# Reshaping a nanobody interface against a Leptospira ParA family protein

The starting design was a 116-residue nanobody (VHH) modelled against a ParA family protein from Leptospira.

Target sequence: MKIITVASLKGGVGKTTLSIFLSLALQSAKKKILAIDLDHNNNLTDFFLRDEEVDTIQEKSIGRVLKGALPIQESIFKSPLNVDIIPSVPELSQIAFELLFDTAAPLRFDSMLRNLKYDFVLIDTPPAISFELSCGLHVADTVLCPVGYSRWNIQGYSILESKVKRAGENKLFIGVPSSVTDKRVETLREGGLSLTKALIHKSEAIATASDSGKPLKEGSTSAEEFRILAKEIAKI

Starting nanobody: QLQLVESGGGLVQAGGSMRLSCAASGTISDYAIGWHRQAPGKQRELVAKIDDAFTLYDDSVKGRFTISRDNTKNTVYLQMNSLKVEDTAVYYCAAATADFFEGTYWGQGTQVTVSS

Folding the sequences together gives this model.
Amino acid sequence: MKIITVASLKGGVGKTTLSIFLSLALQSAKKKILAIDLDHNNNLTDFFLRDEEVDTIQEKSIGRVLKGALPIQESIFKSPLNVDIIPSVPELSQIAFELLFDTAAPLRFDSMLRNLKYDFVLIDTPPAISFELSCGLHVADTVLCPVGYSRWNIQGYSILESKVKRAGENKLFIGVPSSVTDKRVETLREGGLSLTKALIHKSEAIATASDSGKPLKEGSTSAEEFRILAKEIAKI
Amino acid sequence: QLQLVESGGGLVQAGGSMRLSCAASGTISDYAIGWHRQAPGKQRELVAKIDDAFTLYDDSVKGRFTISRDNTKNTVYLQMNSLKVEDTAVYYCAAATADFFEGTYWGQGTQVTVSS
Repeated sequence: MKIITVASLKGGVGKTTLSIFLSLALQSAKKKILAIDLDHNNNLTDFFLRDEEVDTIQEKSIGRVLKGALPIQESIFKSPLNVDIIPSVPELSQIAFELLFDTAAPLRFDSMLRNLKYDFVLIDTPPAISFELSCGLHVADTVLCPVGYSRWNIQGYSILESKVKRAGENKLFIGVPSSVTDKRVETLREGGLSLTKALIHKSEAIATASDSGKPLKEGSTSAEEFRILAKEIAKI
Repeated sequence: QLQLVESGGGLVQAGGSMRLSCAASGTISDYAIGWHRQAPGKQRELVAKIDDAFTLYDDSVKGRFTISRDNTKNTVYLQMNSLKVEDTAVYYCAAATADFFEGTYWGQGTQVTVSS
């Protein structure tokens, strides 16, 4: 079982989009996938569990698992898109504060995850340094960072790379060229970053599918780019 | 490296009040600050904590203790009212960021003794 954490220190760079569509691409490759929403903005949850009762999501959210109030197996939802999910709620930020001085909390989370039977676990984290990010980095085998446009993406990448190294020596940290043009990819690859060969071009189809809670159209350029990325990530 | 110095402890009668201060050597706005206490022969336990958004109290002190912060003075306070003999402990100030891998900074502690 491989745990993949998707992280970025900047919002709006395709972090949750990467989490969604990489999960779906891996599932299409006949992999058993668990998605975990560690972001209190809960966009991953909104995509996969749009029709689920709010009270049920709150009672079975990741925050309750992290507090030890709920067994992790009881927090797993079957989504309509055949990606299992542990949801988040806005209250996760308060629960994270409640756990801040609990230095064993990331260790307990890792232990809970390692008892599950999935091919891949994908974790979506907030776009900030946080308790949730620390948990996601601690449990990860691989950390994926979407990189796109600017010098501040490179600064955020370097800060995150440093935190991944502090979380463990055996963790892989790799950038995914996301929401890019061909010209931007050339610039990114010259910058000395560790990047995937796969890339995700800027496309309105990705935003439309994300906003509507639907998969990308089969055979589309964007769907094929995520399939190529999934194939690369599966071989790591 | 952030350094923390507690003050304000001492001897007080049951039912009395006391205010603890935790002075930091630098900016505390990026830290969560907690007051912990350790009674003789017991494990250290959280009493109260504060960051820029939230406060939290142990159930044993709710309604009696109030944590507050002054970022301009880099100081956190613990107002302790209606003190009980059970509140007798060494009180420690602690600071942590959200990044668990940075660790926790601890003060030296200040003794609070509540006499019956």

Residues are numbered sequentially along each chain, without an antibody numbering scheme. Both chains had a phenylalanine at position 101.

The nanobody sat across two target patches. At the first, its CDR2 residues Lys49, Asp51, Phe54 and Leu56 gathered around target Phe97, while binder His36, Lys49, Ala94, Ala96 and Thr104 surrounded target Phe101. At the second, the CDR3 backbone hydrogen-bonded to target Ser134, and binder Asp99 and Glu102 formed salt bridges with target Lys163 and Arg166, respectively.

Every structure, and every verdict on whether a substitution strengthened, weakened or maintained binding, came from computation rather than experiment. Each round modified the best design so far, called the template.

## Round 1: A32V

Ala32, in the binder's CDR1, rested against target Leu100. Changing it to valine was computed to be roughly neutral, and the template kept alanine.

Valine reached target Phe97 and Phe101 as well as Leu100. Touching more hydrophobic residues was therefore not enough to improve predicted binding.

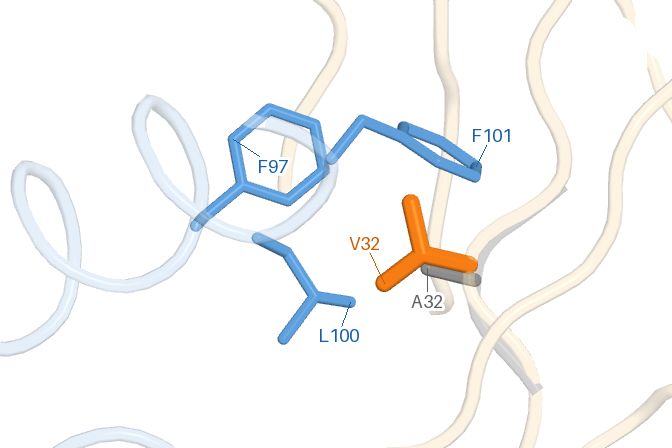
The A32V substitution, with the old side chain in gray, the new one in orange, and target Phe97, Leu100 and Phe101 in blue. Here and below, any dashes link polar atoms that lie close in one sampled model; some don't hold up in repeat predictions, and the text doesn't count them.

## Round 2: G34R+T97Q+E102L

Binder Gly34 grazed target Phe101, binder Thr97 grazed target Leu100, and binder Glu102 paired with target Arg166. The combination underperformed severely in silico and was discarded.

No reliable bound structure emerged. Arginine may have crowded target Phe101, and leucine could not keep the salt bridge, but the three effects could not be separated.

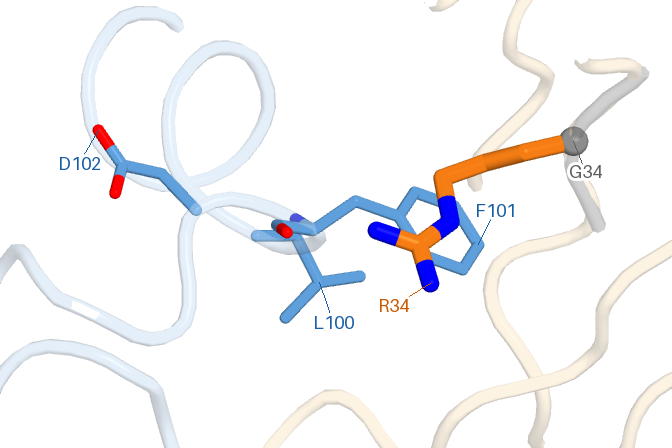
G34R, superimposed on the template's pose, with target Leu100, Phe101 and Asp102.

## Round 3: A98G

Ala98, in CDR3, leaned on target Ser130 and hydrogen-bonded through its backbone to target Ser134. Glycine was computed to be favorable, and A98G entered the template.

Gly98 kept the Ser134 bond and gained a backbone-to-backbone hydrogen bond with target Phe131. Losing the methyl group probably let the loop approach more closely or adopt a shape less accessible to alanine.

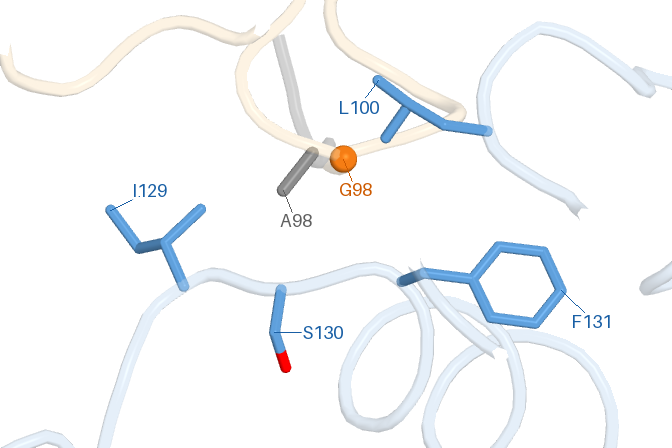
A98G with target Leu100, Ile129, Ser130 and Phe131.

## Round 4: F54L

Phe54, in CDR2, lay against Ser93, Gln94 and Phe97 on a target helix. Leucine was computed to be strongly unfavorable, so the template retained phenylalanine.

The variant could not be placed on the target with confidence. Leucine is also hydrophobic, which suggests that the ring's size or flat aromatic face mattered.

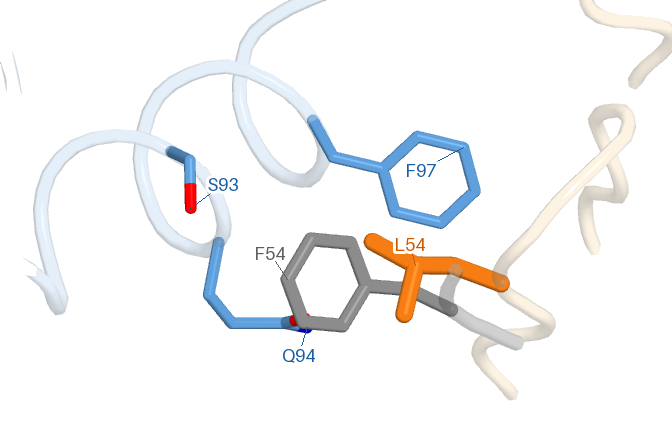
F54L with target Ser93, Gln94 and Phe97.

## Round 5: F54L+L56M+F101V

Binder Phe54 and Leu56 both touched target Phe97, with Leu56 also reaching target Glu98. The binder's own Phe101 contacted target Ser134, His138 and Ala167, and its backbone hydrogen-bonded to target Arg166. This variant fell far below the template in silico and was dropped.

Its binding geometry was uncertain. Since F54L alone had caused a large predicted loss, the round revealed little about the other two substitutions.

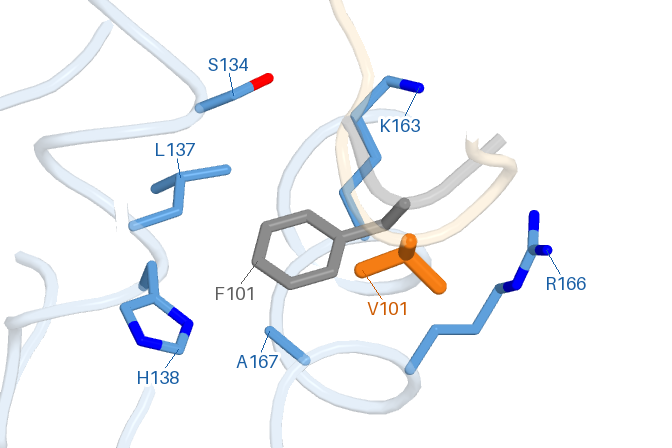
Binder F101V with target Ser134, Leu137, His138, Lys163, Arg166 and Ala167.

## Round 6: F54V

Valine replaced the binder ring that covered target Ser93, Gln94 and Phe97. The substitution was computed to be highly unfavorable and was not kept.

The modelled complex was too uncertain to show new contacts. As with leucine, a smaller aliphatic side chain probably could not span the same stretch of helix.

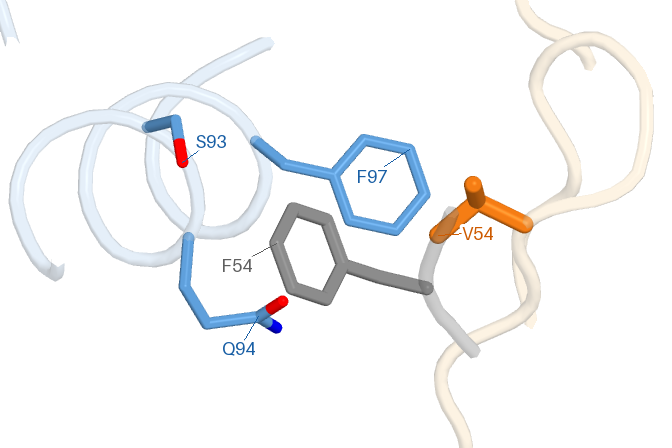
F54V with target Ser93, Gln94 and Phe97.

## Round 7: D51P+F54S+T104D

Binder Asp51 and Phe54 both contacted target Phe97, while binder Thr104 met target Phe101. Together the substitutions underperformed by a wide margin in silico, leaving the template unchanged.

No dependable pose was found. Proline may have distorted CDR2, serine removed the ring, and aspartate may have put a charge against a nonpolar surface. Any of these could have contributed.

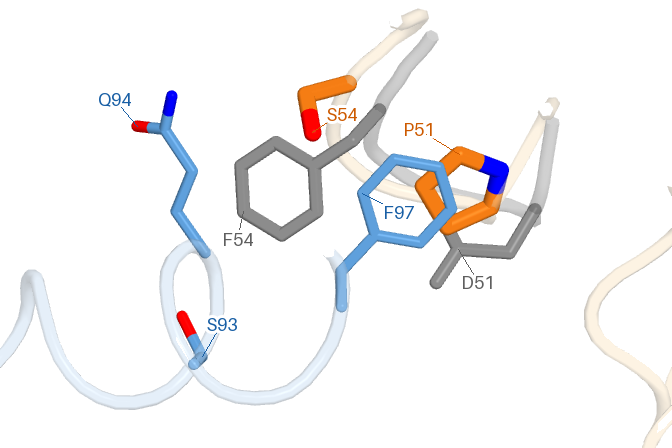
F54S and D51P, overlaid on the template's pose, with target Ser93, Gln94 and Phe97.

## Round 8: T55I

Thr55, in CDR2, made only glancing contact with target Phe97. Isoleucine made no appreciable difference in silico, and the template stayed as it was.

The new side chain was just as peripheral. Extra hydrophobic surface presumably offered little where it scarcely reached the target.

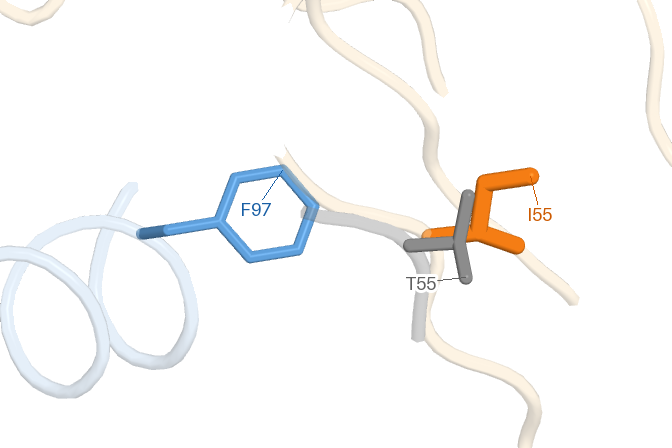
T55I with target Phe97.

## Round 9: F54H+D99T+T104V

Binder Phe54 covered the helix around target Phe97, binder Asp99 paired with target Lys163, and binder Thr104 touched target Phe101. The set was computed to be strongly unfavorable and was rejected.

The binding mode was left unresolved. Histidine is aromatic but smaller and more polar than phenylalanine, and threonine cannot form a salt bridge. Both were plausible costs, although no single substitution could be blamed.

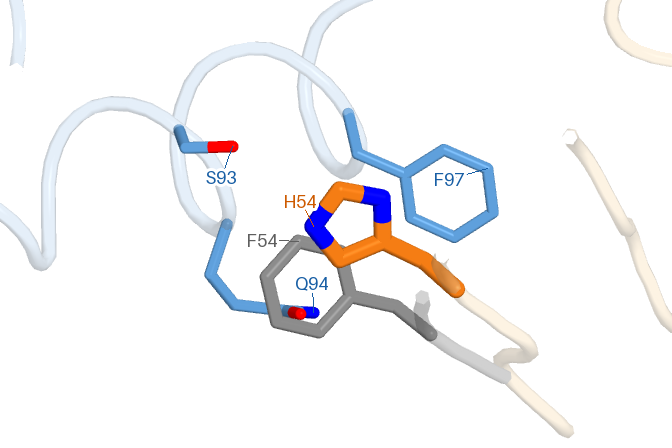
F54H with target Ser93, Gln94 and Phe97.

## Round 10: L56Y

Leu56, in CDR2, nestled against target Phe97 and Glu98. Tyrosine greatly underperformed in silico, so leucine remained.

No trustworthy complex was predicted. The longer, rigid ring may not have fitted leucine's space, even though an aromatic residue suited nearby position 54.

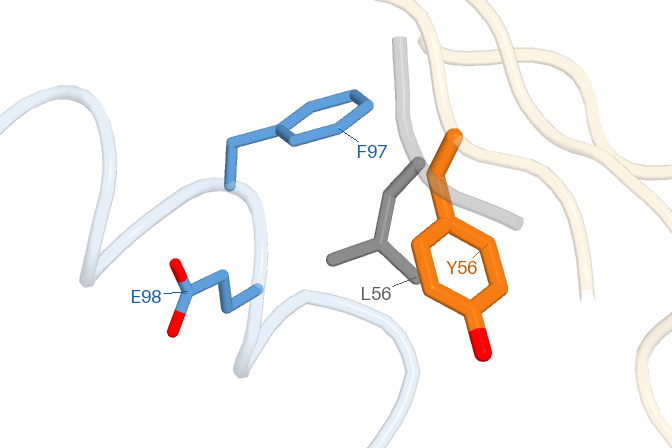
L56Y with target Phe97 and Glu98.

## Round 11: I50L+F54V+L56W

Within CDR2, Ile50 only brushed target Phe97, whereas Phe54 and Leu56 pressed against it. The trio was computed to be very unfavorable and was set aside.

Its contacts could not be assigned reliably. F54V had already been damaging alone, and the other two substitutions evidently did not rescue it.

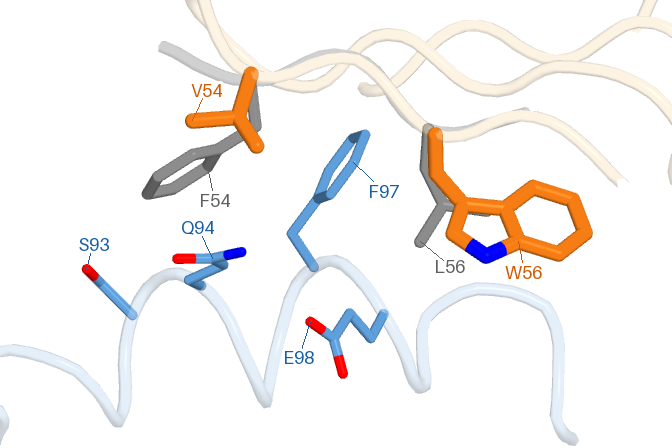
F54V and L56W, placed on the template's pose, with target Ser93, Gln94, Phe97 and Glu98.

## Round 12: F100Q

Phe100, in CDR3, contacted target Pro106 and Ser134, with a backbone hydrogen bond to the latter. Glutamine performed about equally in silico and was not adopted.

It preserved those interactions, reached target Phe131 and hydrogen-bonded to the backbone of target Leu100. These additions may have offset the lost hydrophobic surface. An aromatic ring appeared dispensable here.

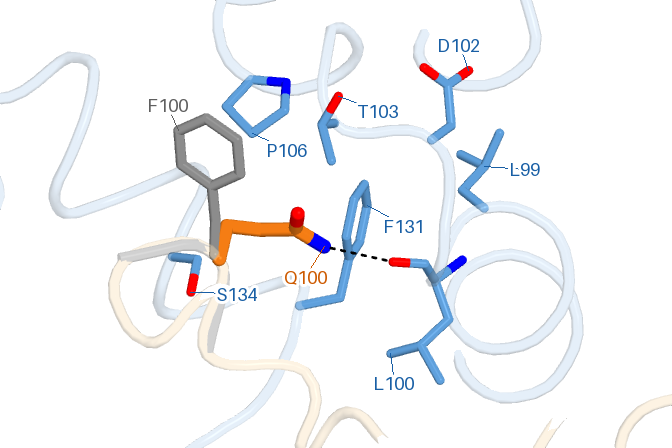
F100Q with target Leu99, Leu100, Asp102, Thr103, Pro106, Phe131 and Ser134.

## Round 13: T104I

Thr104, in CDR3, bordered the ring of target Phe101. Isoleucine outperformed it in silico, and T104I joined A98G in the template.

Ile104 touched the same ring. Isoleucine keeps threonine's branched shape but replaces the hydroxyl with an ethyl group, probably a better match for a nonpolar neighbor. The predicted gain came despite the loss of the hydrogen bond between the binder's Phe101 backbone and target Arg166.

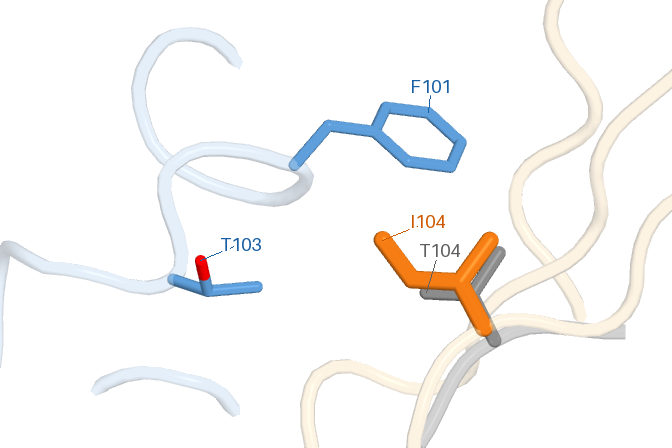
T104I with target Phe101 and Thr103.

## Round 14: G34A+T55I+F100I

Binder Gly34 and Thr55 lightly touched target Phe101 and Phe97, respectively. Binder Phe100 now lay against target Thr103, Pro106 and Ser134. The combination was computed to be favorable, and all three substitutions were carried forward.

Ala34 made fuller contact with target Phe101, while Ile55 stayed marginal. Ile100 met target Pro106, Phe131 and Ser134 and kept the backbone bond to Ser134. Elsewhere, binder Ala32 reached target Phe101, and Gly98 recovered its backbone bond to target Phe131, which the previous template had lacked. Binder Phe101 gained packing against target Ser134 and lost it against Arg166.

T55I had been neutral on an earlier template, so a better fit at position 34 or 100 was the likelier explanation, but neither change was tested alone.

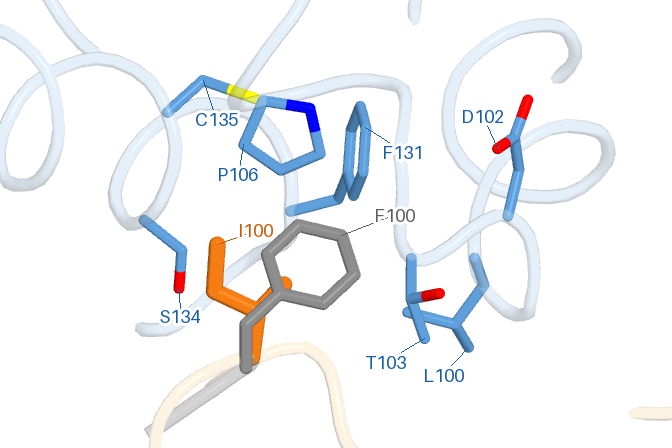
F100I with target Leu100, Asp102, Thr103, Pro106, Phe131, Ser134 and Cys135.

## Round 15: I55D

Binder Ile55 only skimmed target Phe97. Aspartate was computed to be essentially neutral, and the template kept isoleucine.

Asp55 likewise made little contact. Similar results for polar, hydrophobic and charged residues suggested that this side chain contributed little to the interface.

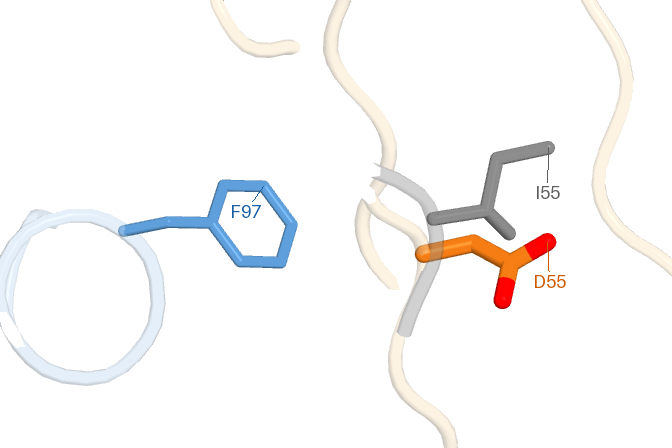
I55D with target Phe97.

## The resulting design

The best design came from round 14 and carried G34A+T55I+A98G+F100I+T104I. It far outperformed the starting nanobody in silico, although its interface was predicted with only moderate confidence.

Final nanobody: QLQLVESGGGLVQAGGSMRLSCAASGTISDYAIAWHRQAPGKQRELVAKIDDAFILYDDSVKGRFTISRDNTKNTVYLQMNSLKVEDTAVYYCAAATGDIFEGIYWGQGTQVTVSS

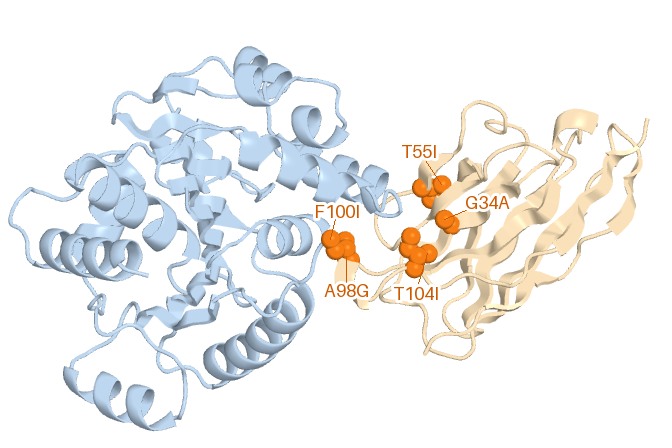
The whole final complex, with the target in pale blue, the binder in pale orange and side chains that differ from the start as orange spheres.

## What the predictions favor against this target

The predictions favored close nonpolar packing around two target phenylalanines. At target Phe97, that meant keeping binder Phe54 and Leu56. Binder Lys49 also hydrogen-bonded to the backbone of target Phe97 and Glu98, although it was never varied. At target Phe101, the preferred arrangement was isoleucine at binder position 104, alongside His36 and small alanines at 32, 34, 94 and 96.

Near target Phe131 and Ser134, the models favored glycine at binder position 98 and hydrogen bonds from the CDR3 backbone. Position 100 accommodated phenylalanine, glutamine or isoleucine. The best design also retained binder Asp99 against target Lys163, and binder Phe101 against target Ser134, Leu137, His138 and Ala167, but neither was changed in isolation. The initial salt bridge from binder Glu102 was no longer present.

The clearest things to avoid were smaller aliphatic residues at binder position 54 and tyrosine at 56, and every variant lacking Phe54 suffered a large predicted loss. Charges at 34 or 104 were also suspect, though they were seen only in combinations. Position 55 tolerated varied chemistry but offered no evident gain.